Comparing antibody Fv variants against a Trp repressor

The target was a Trp repressor from Gammaproteobacteria, a member of the DNA-binding family that regulates tryptophan biosynthesis. The site was a mostly helical surface centered on a short loop between two helices.

Target sequence: MKRRSLEPLQPRAQAEEGLCRALLAMRDVGEMRAFLRDLCTPAEVEALVDRWSVVPHLLAGTPYREIHDLTAVSITTVGRVARYLNQGNGGYLAAAARAQQSRKPRRAADASIEPGLSCRAADAKAKPDKPRRAAQVRA

Starting Fv: VH: QVQLVQSGAEVKKPGASVKVSCKASGYTIIMAAIHWVRQAPGQGLEWMGWINPFFDETNYAQKVQGRVTMTADTSTSTAYMDLRSLRSDDTAVYYCARSQGLLGIDVWGQGTTVTVSS VL: DIVMTQTPLSLSVTPGQPASISCKSSQSLLDFDGKNKLYWYLQKPGQPPQLLIYEASNRFSGVPDRFSGSGSGTDFTLKISRVEAEDVGIYYCMQYLQFPLTFGQGTKVEIK

All structures and binding effects described here were computed, and none was checked by experiment. Binder residues are marked HC (heavy chain) or LC (light chain), and unmarked residues belong to the target. Numbering is sequential along each chain and follows no antibody scheme.

In the starting model, the HC covered Pro56, His57, Leu59 and Ala60 and reached across to Ala96, Ala97 and Gln100, while the LC lay mainly along Gly61 to Glu66. Each trial was compared with the best design up to that point, called the parent sequence.

Trial 1 combined HC F54V and F55Y in CDR-H2, and predicted affinity stayed about level. HC Val54 still touched Pro56, and its backbone hydrogen-bonded to Arg103. HC Tyr55 kept the ring contacts with Pro56 and His57 and added a hydrogen bond to the Ser53 backbone. However, HC Met31 slipped off Ala96 and Ala97, so gains and losses may have canceled. Neither change was kept.

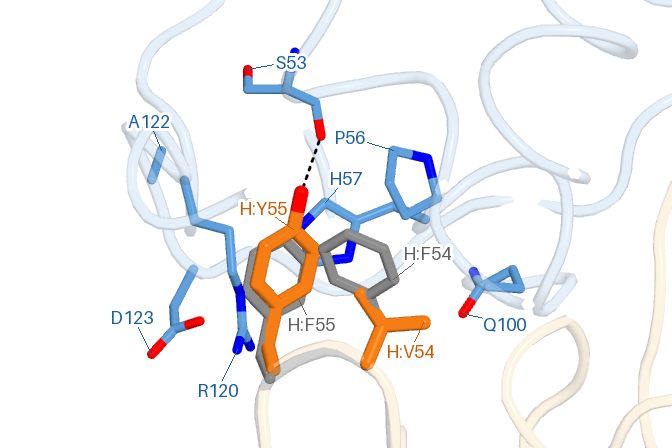
HC F54V and F55Y near Ser53, Pro56 and His57, with old side chains in gray, new ones in orange and target residues in blue. These views use one predicted model apiece and draw its polar contacts as dashes; the text counts only contacts that most of the models share.

Trial 2, HC Q100R in CDR-H3, was predicted to be harmless but no help, and was dropped. Glutamine and arginine both only grazed Leu59, Ala60 and Gly61, so the added charge found no partner.

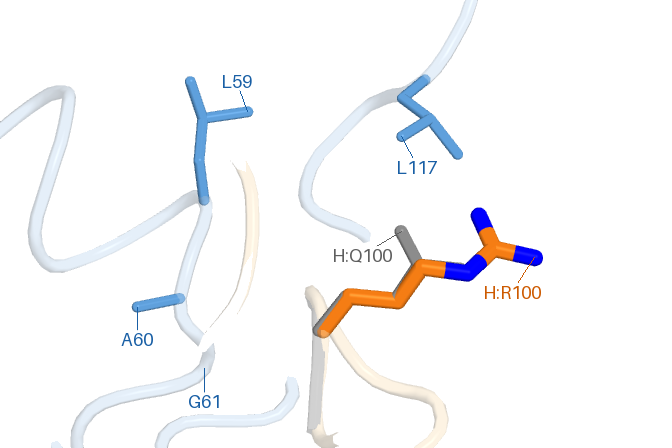
HC Q100R beside Leu59, Ala60 and Gly61.

Trial 3 made HC G101F in CDR-H3, which was predicted to boost binding. Glycine, having no side chain, had merely brushed the target. The new ring lay against Leu58, Ala82, Leu85, Asn86 and Val137, and the residue formed a backbone hydrogen bond with Leu59. Covering this largely nonpolar patch probably outweighed the loss of the contact between HC Met31 and Ala97. This variant became the parent sequence.

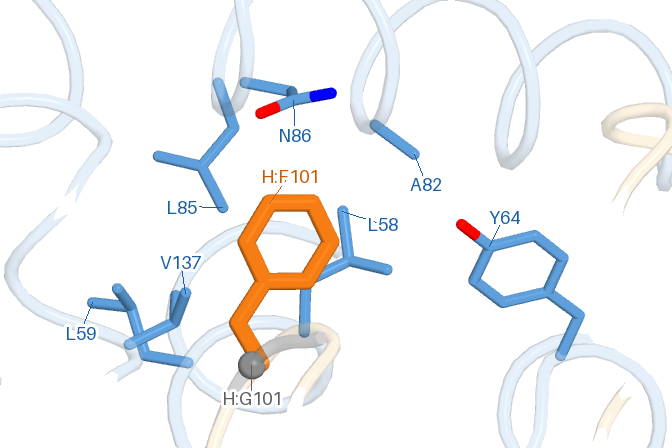
HC G101F with Leu58, Leu59, Ala82, Leu85 and Asn86.

In trial 4, LC Q98E in CDR-L3 left predicted affinity essentially unchanged and was not retained. Glutamine had hydrogen-bonded to Arg65. Glutamate might have been expected to form a salt bridge there, but it only skimmed Pro63, which suggested that the original bond mattered little.

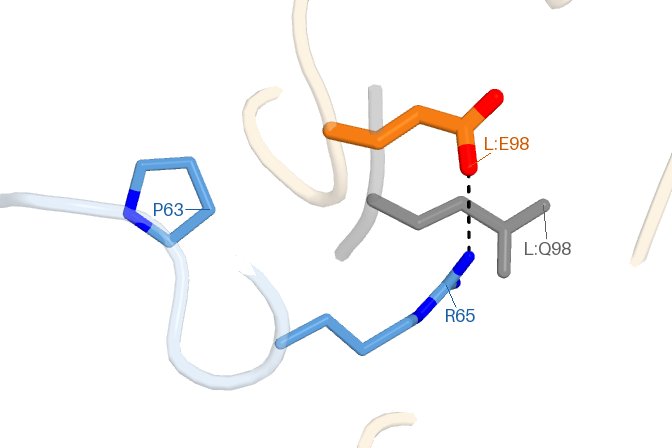
LC Q98E near Pro63 and Arg65.

Trial 5 introduced HC A33G in CDR-H1, and predicted affinity rose. The alanine had rested on Ala60. With its methyl group gone, the backbone of HC Gly33 hydrogen-bonded to that of Ala60, HC Trp50 also bonded to the Ala60 backbone, and HC Met31 regained Ala97. Less bulk plausibly let the end of the target helix settle closer. The change joined the parent sequence.

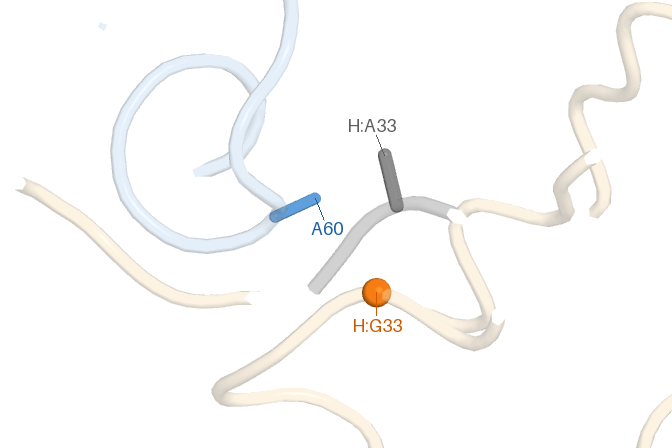
HC A33G next to Ala60.

Trial 6, HC M31L in CDR-H1, was predicted to be neutral. Leucine kept Ala96 and Ala97 and traded Leu59 for Leu93, apparently one hydrophobic contact for its equivalent. Methionine stayed.

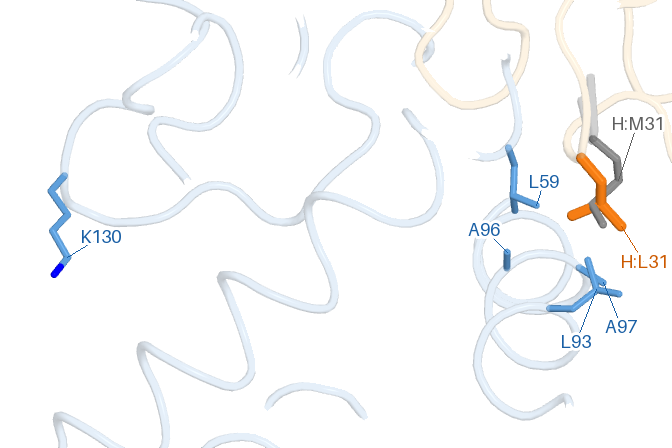
HC M31L among Leu59, Leu93, Ala96 and Ala97.

Trial 7 paired HC D56A in CDR-H2 with LC K35W in CDR-L1, with little effect on predicted binding. The HC change removed a faint contact with Lys104. LC Trp35 reached Arg132 in the target's C-terminal stretch, whereas lysine had had no steady partner. Both contacts lay outside the main site, and neither change was carried forward.

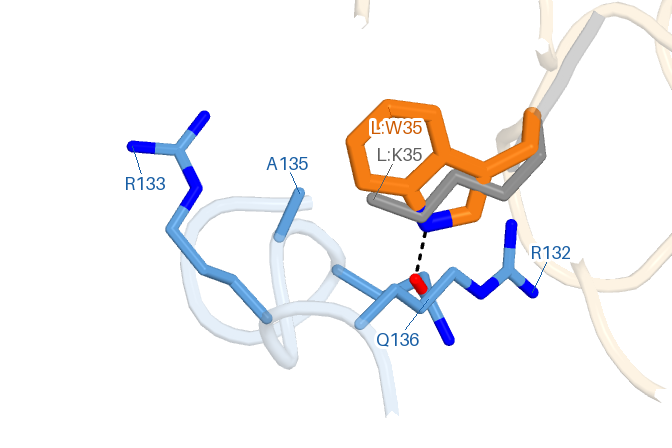
LC K35W near Arg132, Arg133, Ala135 and Gln136.

With HC I29F in CDR-H1, trial 8 left predicted affinity about where it was. Neither side chain made lasting contact with the target, and the parent sequence stood.

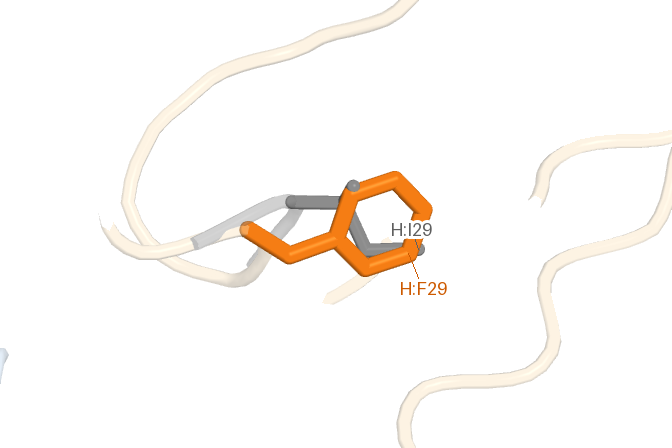
HC I29F, with no target residue close enough to be drawn.

Trial 9 combined HC F54Y and F101D, and predicted affinity fell sharply. In the parent sequence, HC Phe54 had touched Pro56 and Ala99, and HC Phe101 had covered Leu58, Ala82, Leu85 and Asn86. The variant could not be placed reliably on the target, so its contacts were unknown. Aspartate facing a nonpolar patch seemed the likelier cause, since stripping water from a carboxylate is costly, but the two changes were not tested separately. Both were discarded.

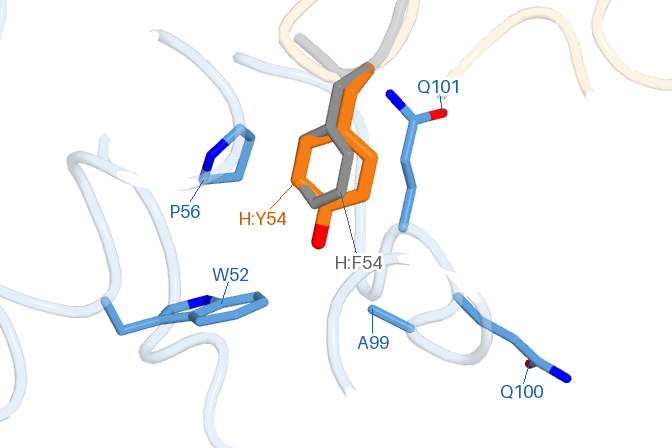
HC F54Y laid onto the parent sequence's pose, near Trp52, Pro56, Ala99 and Gln100.

Trial 10 combined HC F54W and F55Y, a pair predicted to be helpful. HC Trp54 kept Pro56 and Ala99, extended its larger ring to the target's Trp52 and Ala96, and bonded through its backbone to Arg103. HC Tyr55 again added a hydrogen bond to the Ser53 backbone. Because the same tyrosine had brought no net gain alongside valine, tryptophan probably contributed, although trial 1 had a different parent sequence. The bond between HC Gly33 and Ala60 disappeared, so it was apparently dispensable. Both changes entered the parent sequence.

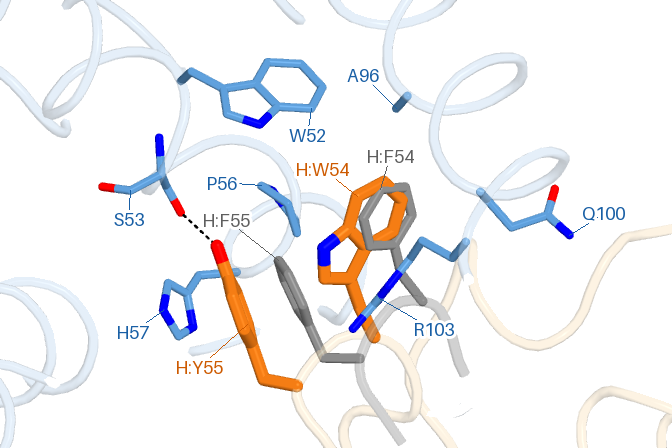
HC F54W and F55Y with Trp52, Ser53, Pro56, His57, Ala96 and Arg103.

Trial 11 repeated HC I29F on this new parent sequence, and it was again predicted to be neutral. The residue still had no steady target contact. LC Asp31 picked up Tyr64 and LC Phe32 picked up Arg65, without evident benefit, and isoleucine was retained.

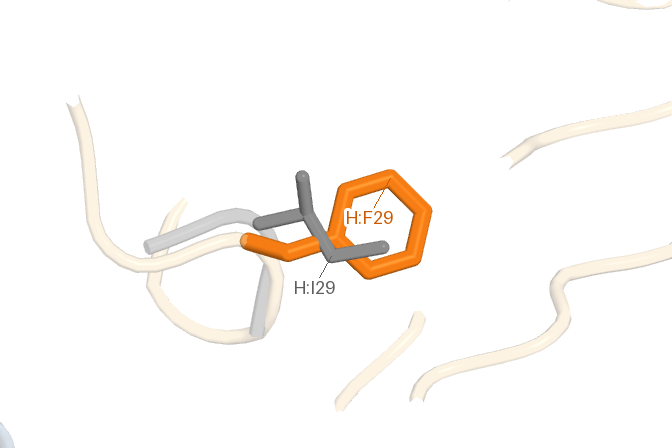
HC I29F in the updated parent sequence, with no target residue near enough to show.

Trial 12, HC D56Y in CDR-H2, made no real difference to predicted binding and was set aside. Although the position adjoined the two aromatic residues of that loop, neither aspartate nor tyrosine engaged the target consistently.

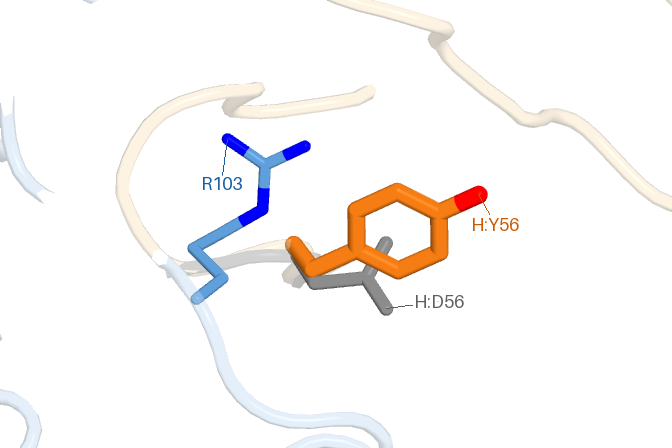
HC D56Y with Arg103.

In trial 13, HC W54D was predicted to diminish binding greatly. Aspartate touched and hydrogen-bonded to Gln100 and formed a salt bridge with Arg103, but it gave up the contacts with Trp52, Pro56, Ala96 and Ala99. HC Tyr55 also lost its bond to Ser53, while HC Gly33 recovered its bond to Ala60. The new polar interactions, which must compete with water, probably could not repay the lost nonpolar burial. Tryptophan stayed.

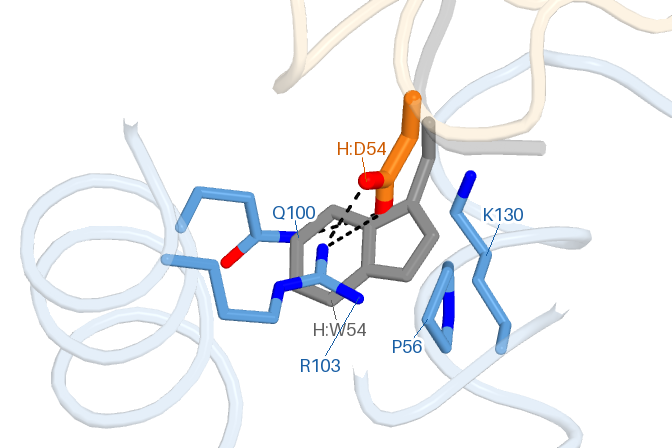
HC W54D near Pro56, Gln100 and Arg103.

Trial 14 made HC L102N in CDR-H3, which was predicted to be harmless, with no gain. Leucine had leaned on Asn86, and asparagine hydrogen-bonded to it instead. Either way of meeting that amide seemed adequate, and leucine remained.

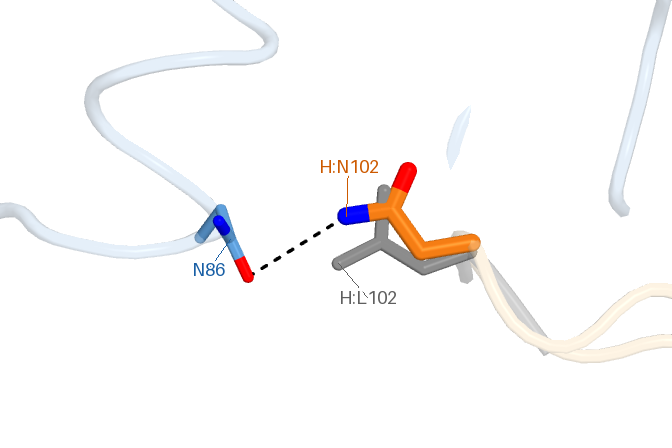
HC L102N beside Asn86.

For trial 15, LC F32L in CDR-L1, predicted affinity held roughly steady. Leucine preserved the contact with Ile75 and added Tyr64, which LC Asp31 now touched as well. An aromatic ring appeared unnecessary here, but the change was not adopted.

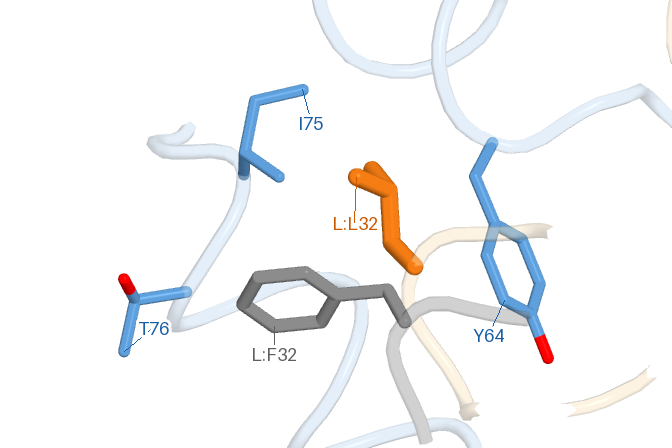
LC F32L with Tyr64, Ile75 and Thr76.

Trial 16 joined HC G33L in CDR-H1 to LC D31S in CDR-L1, and the pair was predicted to be very harmful. LC Ser31 only grazed Tyr64, as aspartate had. HC Leu33 pressed against Ala60 and Thr62 and made a backbone hydrogen bond with Ala60. The shifted pose offered other new contacts, including a backbone bond from HC Phe101 to Leu59, but HC Trp50 lost its bond to Ala60 and HC Met31 moved from Ala96 and Ala97 to Gln100. Crowding by leucine would fit the earlier preference for glycine over alanine, though the LC change could not be ruled out. Neither was kept.

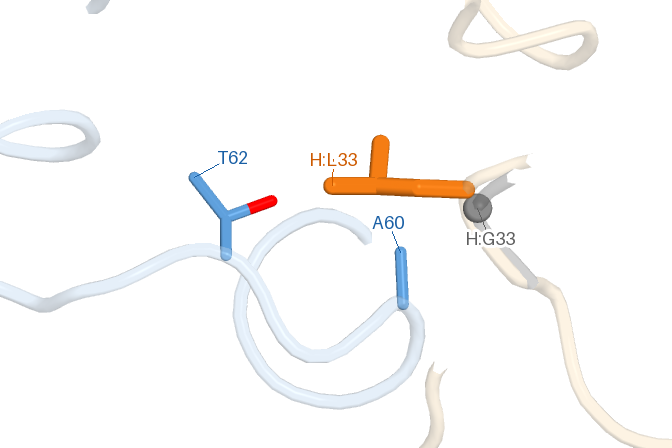
HC G33L next to Ala60 and Thr62.

The best design overall came from trial 10. It carried HC A33G, F54W, F55Y and G101F with an unchanged LC. Its interface was modeled with confidence, and its predicted binding was far better than that of the starting Fv.

Best sequence: VH: QVQLVQSGAEVKKPGASVKVSCKASGYTIIMAGIHWVRQAPGQGLEWMGWINPWYDETNYAQKVQGRVTMTADTSTSTAYMDLRSLRSDDTAVYYCARSQFLLGIDVWGQGTTVTVSS VL: DIVMTQTPLSLSVTPGQPASISCKSSQSLLDFDGKNKLYWYLQKPGQPPQLLIYEASNRFSGVPDRFSGSGSGTDFTLKISRVEAEDVGIYYCMQYLQFPLTFGQGTKVEIK

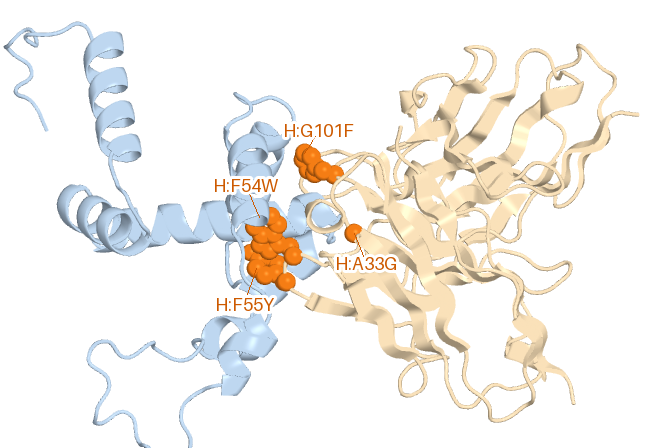
The whole complex, with the target in pale blue, the binder in pale orange and side chains that differ from the start as orange spheres.

For this target, the predictions favored two large hydrophobic anchors: HC Phe101 against Leu58, Ala82, Leu85 and Asn86, and HC Trp54 against Trp52, Pro56, Ala96 and Ala99, with HC Tyr55 alongside on Pro56 and His57. They also favored glycine at HC position 33, probably to leave room around Ala60, whose backbone took hydrogen bonds from HC Trp50 and HC Ser99. LC Asp33, LC Tyr96 and LC Phe99 held the stretch from Gly61 to Tyr64, although they were never varied.

HC position 31 and LC position 32 each tolerated another hydrophobic side chain, and HC position 102 tolerated a polar one, while extra rings or charges at the margins brought no predicted gain. The changes to avoid were aspartate at HC position 54, even with a salt bridge available, and, on the less certain evidence of paired changes, aspartate at HC position 101 and bulk at HC position 33.